Editing a minibinder against archaeal ribosomal protein uL24

The target is large ribosomal subunit protein uL24, from Archaea: MSSKPSKVRKKLFKSPAHIRSNRISSHLSDDLRDKYGIRSMRLRKGDTVKVMRGEYKGIEGKVKGVNAKTGRITVEGITREKIAGGTVPVEVHSSKVVIMNLNLDDKWRKDKLEAHEEA

The starting design is a 92-residue minibinder: PDYNISKAEYEIIYSKLDRVVDLIEDGNSTAEEIRNALLDLRDAALALRNYHGMSRDDLMAYLLDVLYYVMGGKQEVIFEMLDIIEDAIFNQ

Co-folded model of the target and the binder:
């Protein structure tokens, strides 16, 4: 039998890896980290991201879709052509991007971030 | 996926990453020292991956998170370091 529940976790498990597993998170850009004092956030549709690693490094675009199960996202402007014609979005792992602009349509997210900014 | 990485596992990965970063940033390190540190990191990273059943993407995401604690400075430099590390782990 592997690990045991909750009590041990409370005291020992403040490692970075445990935070992102069930939610799609990406690191904030240096500017956003300076502004809000927050290292990473869950990605949402409409966030603007920049690809920092891999084939599409350097491309910026809005998040169009989030696949929480695989930890991958689709980004506006990152597509490939099908042999039969047309285009399909290419999935990029959330760890390969940073958030450049946050979608603030969600009032709760907006209020949380504004509280950090004024502190 | 949610991986139950222990503090001891974290400290090993942190130590190996810290050594690699230190040697690469030091102007006096030999290529052999850097290679040996990268091989030590590779061995620890692959052991972690095997124990937890991590995908390559999940391993690299975890190494990035730890690397953020090892390194300060601009995130472009952190991502460039991660590229070096991934190459050492997977492109032998």
């Amino acid at each position: 039998m592997s690990s045991k529940p909750s009590k041990v976790r409370k005291k020992l498990f403040k490692s970075p890896a445990h935070i992102r597993s069930n939610r799609i998170s990406s690191h904030l850009s240096d500017d956003l980290r300076d502004k809000y004092g927050i290292r990473s956030m869950r990605l949402r549709k409409g966030d603007t991201v920049k690809v920092m690693r891999g084939e599409y490094k350097g491309i910026e675009g809005k998040v169009k879709g989030v696949n929480a199960k695989t930890g991958r996202i689709t980004v506006e402007g990152i597509t490939r052509e099908k042999i039969a014609g047309g285009t399909v979005p290419v999935e990029v792992h959330s760890s390969k991007v940073v958030i450049m602009n946050l979608n603030l349509d969600d009032k709760w997210r907006k209020d949380k971030l504004e509280a950090h900014e004024e502190a | 996926p949610d991986y139950n990485i222990s503090k001891a596992e974290y400290e090993i990965i942190y130590s190996k990453l810290d050594r690699v970063v230190d040697l690469i940033e030091d102007g006096n390190s030999t290529a052999e020292e850097i290679r040996n540190a990268l091989l030590d990191l590779r061995d620890a990273a692959l052991a972690l991956r095997n124990y937890h059943g991590m995908s390559r993407d999940d391993l690299m995401a975890y190494l990035l998170d730890v690397l953020y604690y090892v390194m300060g400075g601009k995130q472009e430099v952190i991502f460039e370091m991660l590229d070096i590390i991934e190459d050492a782990i997977f492109n032998q």

The site is rich in arginine, lysine and histidine. The binder's first residues and helix 1 meet a target loop around Pro16 and His18. Helix 3 lies across target Arg20, His27, Arg39 and Arg72, and helix 4 reaches Asp30, Met52, Arg53 and Val98. All structures and binding effects here are computed estimates that await experimental confirmation. Each candidate is compared with the working design, the best so far.

The first candidate, D65E, is flagged for a large predicted loss of affinity. Binder Asp65, in helix 3, rests against target Arg20, but with glutamate no reliable complex emerges. The charge is unchanged, so the extra methylene may be hard to accommodate.

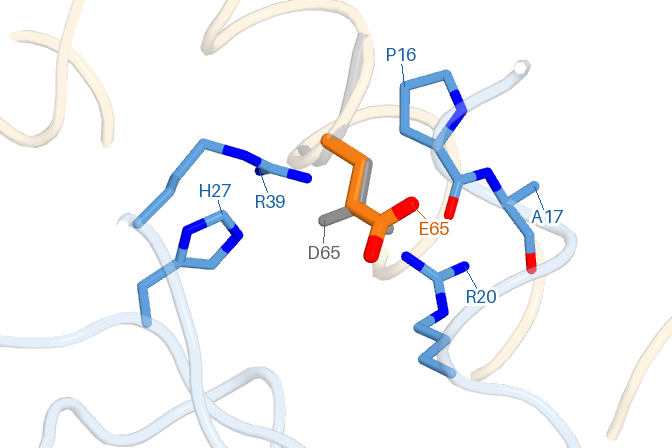
D65E laid onto the earlier pose near target Arg20, His27 and Arg39, with the old side chain gray, the new one orange and target residues blue. Each close-up shows one of several predicted models, with close polar atoms joined by dashes; the text goes by what most predictions agree on, which may be fewer bonds.

Incorporating D18E is predicted to boost affinity. Neither acid at this helix 1 position touches the target consistently. The binder settles differently, however, with its Pro1 meeting target Arg23 and its Asp58 forming a salt bridge to the same arginine. The benefit is probably indirect. D18E enters the working design.

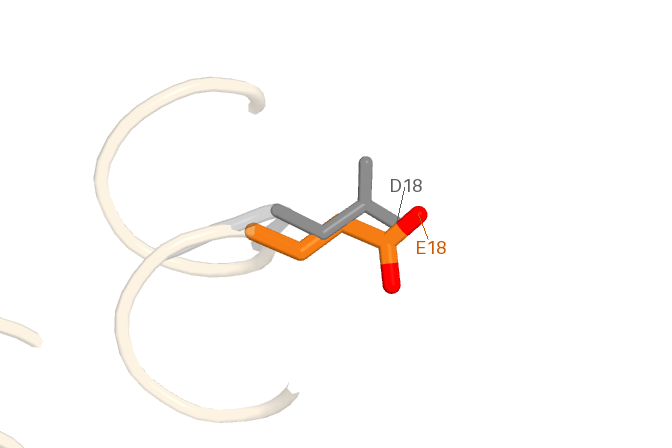
D18E, with no target residue close enough to be drawn.

D58E is annotated as strongly affinity-reducing in the prediction. Binder Asp58, in helix 3, holds that new salt bridge to target Arg23, while Glu58 leaves the binder without a credible placement. The pairing seems to depend on reach as well as charge.

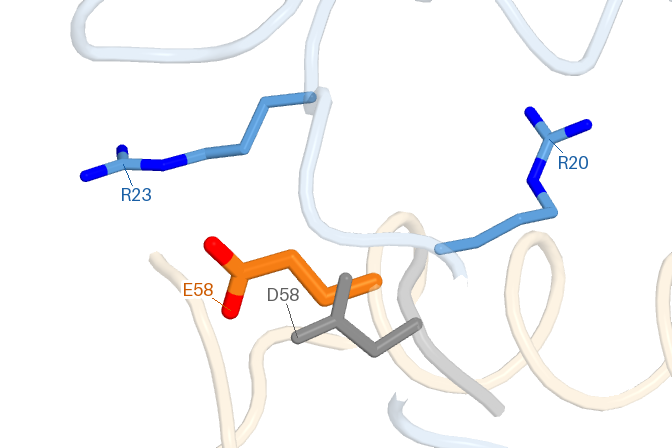
D58E beside target Arg20 and Arg23.

Under L82F, the interface is expected to become much weaker. Binder Leu82, in helix 4, leans on target Arg53, and the phenylalanine version cannot be positioned with confidence. A rigid ring may crowd an arginine that also pairs with binder Asp83 and Glu86.

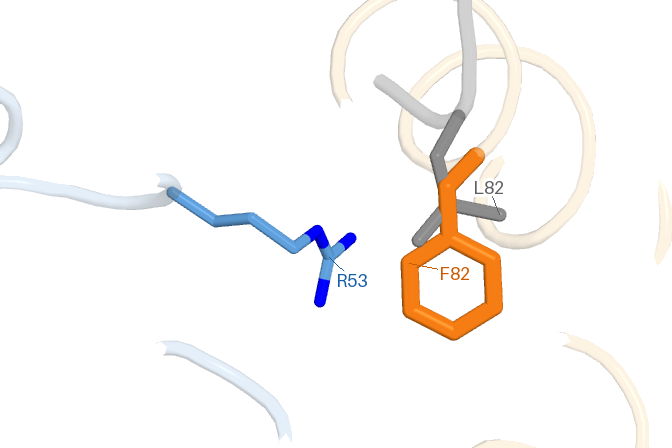
L82F beside target Arg53.

The D57N+F79Y variant shows reduced binding in the model. In helix 3, binder Asn57 still touches target His93 but loses the aspartate's salt bridge to Arg72. In helix 4, Tyr79 keeps phenylalanine's contacts with target Met52, Arg53 and Val98. Binder Val70 gains a backbone hydrogen bond to target Arg9. The lost charge is a plausible cause, though the edits are not separated.

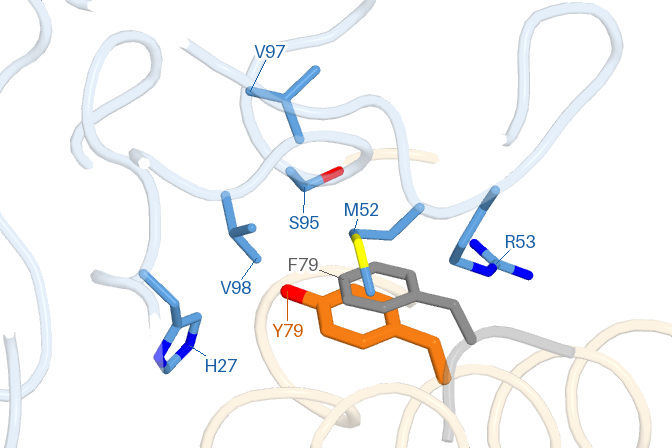
F79Y among target Met52, Arg53 and Val98.

Introducing Y68Q+E76R sharply lowers predicted affinity. Binder Tyr68, in helix 3, lies against target His27, while Glu76, in helix 4, only grazes target Lys50 and Met52. The variant has no dependable binding arrangement. Either the missing ring or the added positive charge near a lysine could be responsible.

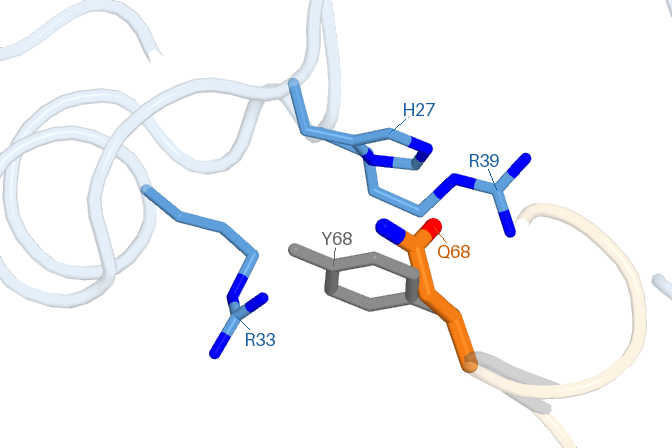
Y68Q laid onto the earlier pose near target His27, Arg33 and Arg39.

D57P draws a flag for a large predicted affinity loss. Binder Asp57 pairs with target Arg72 and touches His93, whereas proline yields no trustworthy complex. It removes the charge and the backbone amide hydrogen, and may also strain helix 3.

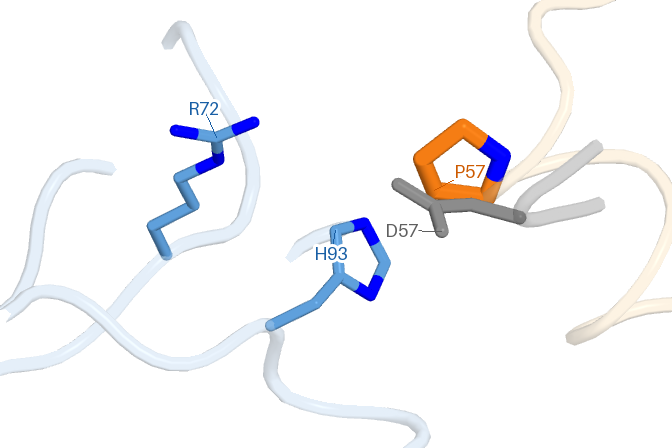
D57P near target Arg72 and His93.

Incorporating D57T is expected to reduce affinity greatly, and the binder's placement is again uncertain. Asparagine, proline and threonine all lack the carboxylate, which suggests that pairing with target Arg72 matters. The milder loss in the asparagine candidate hints that aspartate's shape helps too.

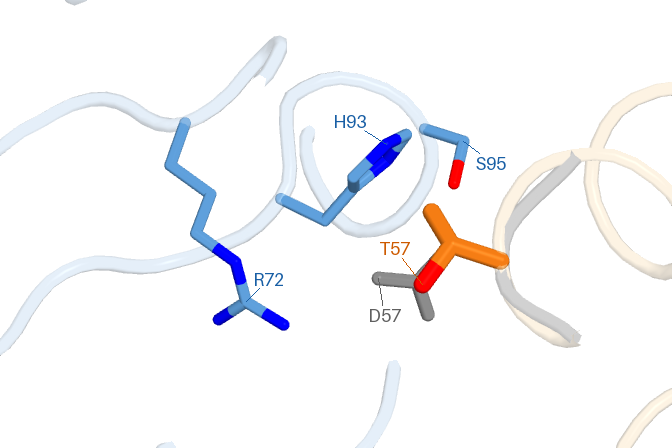
D57T laid onto the earlier pose near target Arg72, His93 and Ser95.

The prediction marks N4Y as affinity-enhancing. Binder Asn4, in the opening loop, has no lasting target contact, but Tyr4 lies against target Arg20 and hydrogen bonds to it. Tyrosine plausibly suits an arginine because it offers both a flat surface and a polar hydroxyl. N4Y joins the working design.

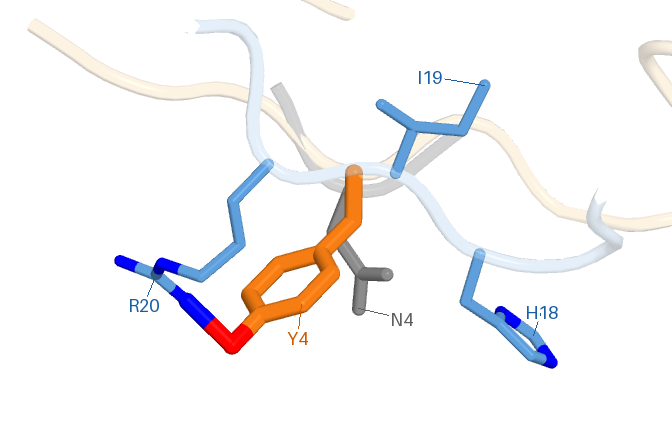
N4Y near target His18, Ile19 and Arg20, with the old binder laid onto the new pose.

Under Y68R, the modelled interface becomes far weaker. Binder Tyr68 sits against target His27, and its replacement leaves no convincing complex. Arginine would bring positive charge close to target Arg33 and Arg39. Both substitutions tried here remove the ring, so aromatic contact probably matters as well.

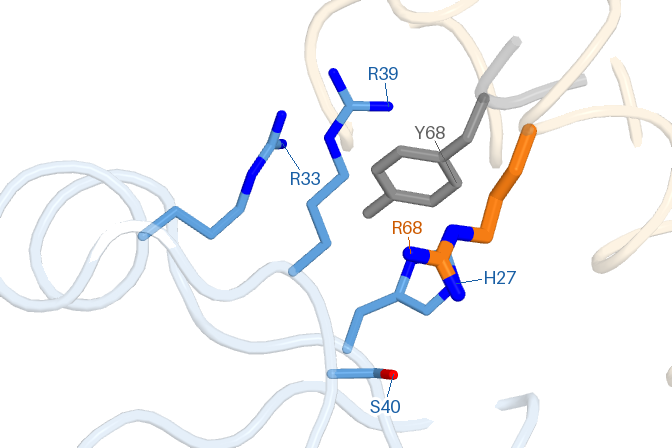
Y68R near target His27, Arg33 and Arg39.

The V70K variant shows essentially unchanged predicted binding. Neither residue at this helix 3 position holds a persistent target contact. The binder repositions, bringing its Asp2 against target His18 while its Asp22 and Glu25 lose their salt bridges to target Arg9. These changes may offset one another, and the edit is not kept.

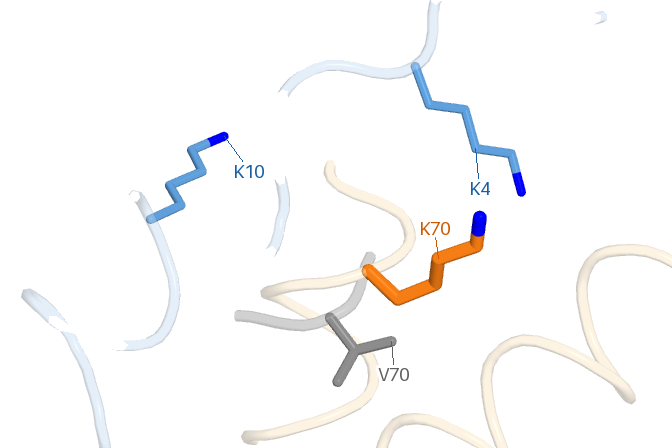
V70K near target Lys4 and Lys10.

Introducing Q75L keeps predicted affinity about level. Binder Gln75, in helix 4, hydrogen bonds to the backbone of target Leu28 and Asp30. Leucine gives up those side-chain bonds, touches target His27, Ser29 and Val98, and retains its own backbone bond to Asp30. Elsewhere, binder Lys7 meets target Phe13, and binder Tyr68 engages target Arg33 and Arg39. The glutamine appears replaceable, but the working design stays as it is.

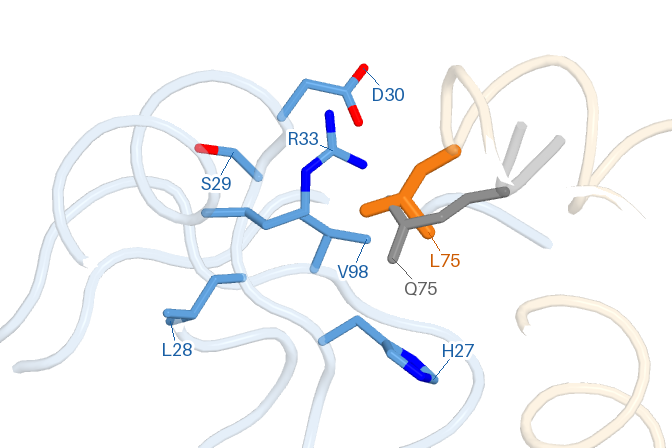
Q75L among target His27, Leu28, Ser29, Asp30 and Val98.

Y69D+Q75A is flagged for a large predicted affinity gain. Binder Tyr69, in helix 3, touches target Lys14 and Pro16 and hydrogen bonds to Arg39. Asp69 instead forms salt bridges with Lys14 and Arg39 and touches Leu12. Ala75 keeps only the backbone bond to target Asp30, while binder Tyr3 and Tyr68 gain contact with target Arg20 and Arg39, respectively. An acid between basic residues is an appealing explanation, but the smaller alanine may also ease the fit. Both edits carry forward.

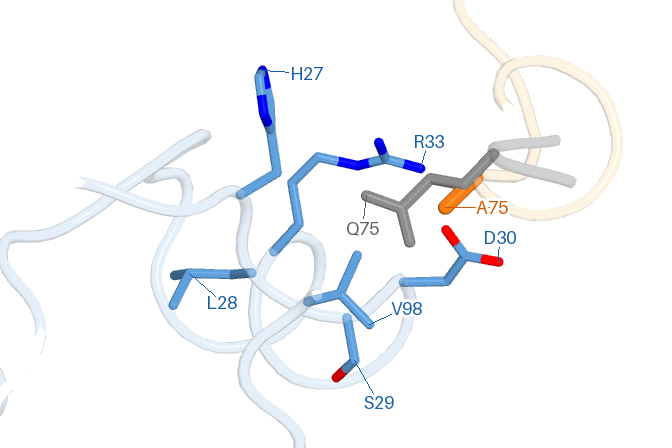
Q75A near target His27, Ser29, Asp30 and Val98.

Incorporating E25Q+T30Y is not expected to alter affinity appreciably. Binder Glu25, in helix 1, loses its salt bridge to target Arg9 on becoming glutamine. Binder position 30, in a loop, makes no regular target contact as threonine or tyrosine. The bridge seems dispensable in this pairing, and neither edit is kept.

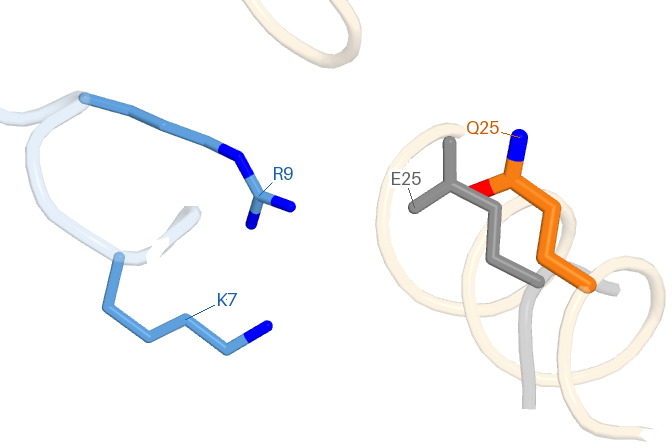
E25Q near target Lys7 and Arg9.

V70L comes out as affinity-neutral in the prediction. Binder Val70 now makes a backbone hydrogen bond to target Arg9, and leucine trades it for contact against the same arginine. With lysine also tolerated earlier, this position seems permissive. Valine stays.

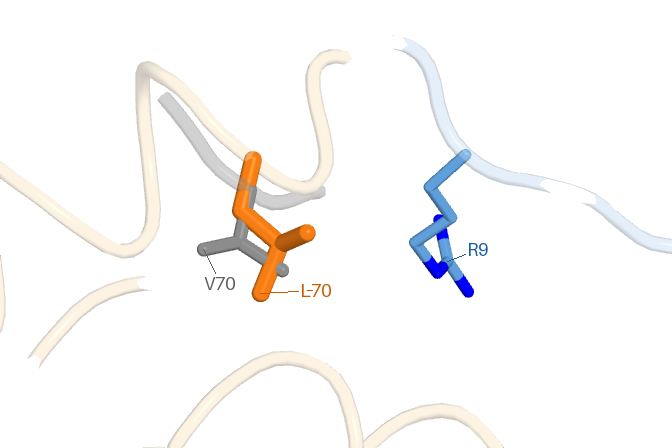
V70L beside target Arg9.

Under N28Q, the modelled interface becomes neither stronger nor weaker. This binder loop position has no sustained target contact in either form. Binder Asp69 loses its salt bridge to target Lys14, so that particular pairing may not be essential. The edit is set aside.

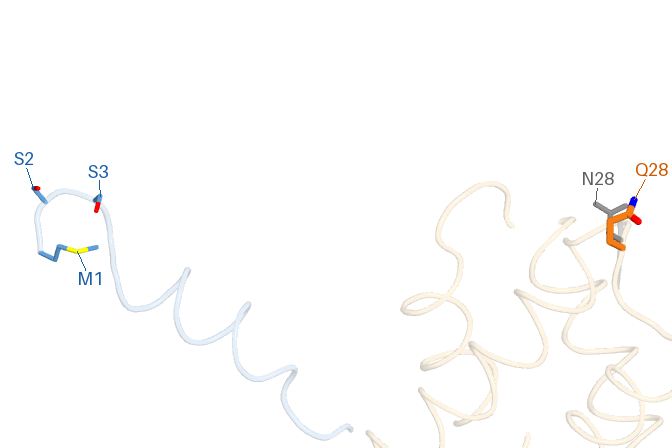
N28Q near target Met1, Ser2 and Ser3.

The E25Y variant shows reduced predicted binding. Tyrosine gives up binder Glu25's salt bridge to target Arg9 and finds no replacement. The binder moves, its Asp2 meets target Arg20, and its Asp69 separates from target Lys14. Each bridge has been lost before without evident cost, so their combined loss or the ring's bulk may be responsible.

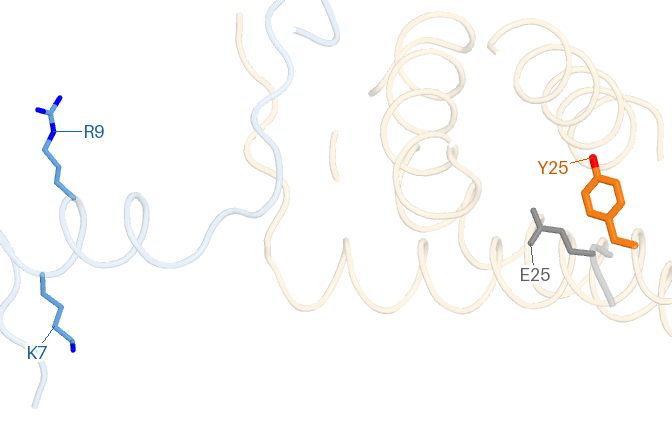
E25Y near target Lys7 and Arg9.

Introducing Y4N+D69N lowers computed affinity. Binder Tyr4, by now resting on target Ile19, becomes an asparagine that merely brushes Ala17. Binder Asn69 hydrogen bonds to target Arg39 but lacks aspartate's salt bridges and Leu12 contact. Binder Tyr3 also lets go of target Arg20, and binder Asp58 of target Arg23. The loss cannot be assigned to either edit alone.

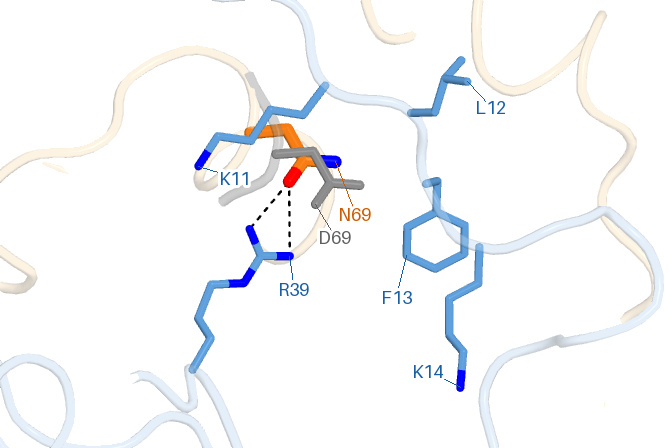
D69N near target Leu12, Lys14 and Arg39.

The best design overall carries N4Y+D18E+Y69D+Q75A and is predicted to bind far better than the start, with a confidently modelled interface: PDYYISKAEYEIIYSKLERVVDLIEDGNSTAEEIRNALLDLRDAALALRNYHGMSRDDLMAYLLDVLYDVMGGKAEVIFEMLDIIEDAIFNQ

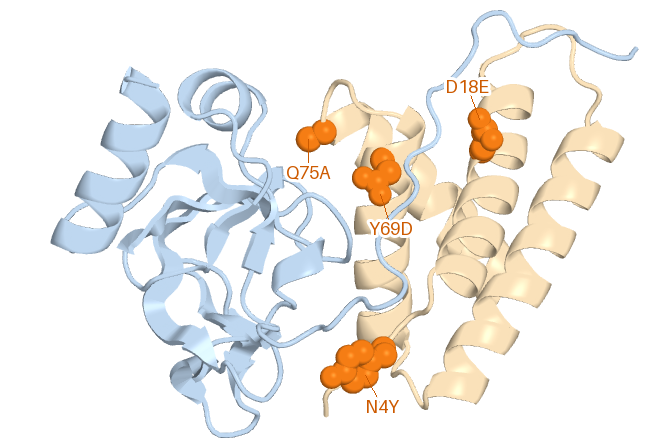
The whole final complex, with the target pale blue, the binder pale orange and the side chains that differ from the start as orange spheres.

For this basic target, the predictions favor short, well-placed acids along binder helix 3: Asp57 for target Arg72, Asp58 for Arg23, Asp65 for His27 and Arg39, and probably Asp69 for Arg39 and Lys14. They also favor tyrosine at binder position 4, beside target Ile19 and Arg20, and at 68, against His27 and Arg39. Glutamate at binder position 18 appears to help indirectly.

In helix 4, the favored design sets Phe79 against target Met52, Arg53 and Val98, and surrounds Arg53 with Leu82, Asp83 and Glu86, although those acids are never varied. Binder position 75 needs no polar side chain, and position 70 tolerates some variety. The predictions argue against lengthening binder Asp58 or Asp65, removing the charge at 57, placing arginine at 68, or putting an aromatic ring at 25 or 82.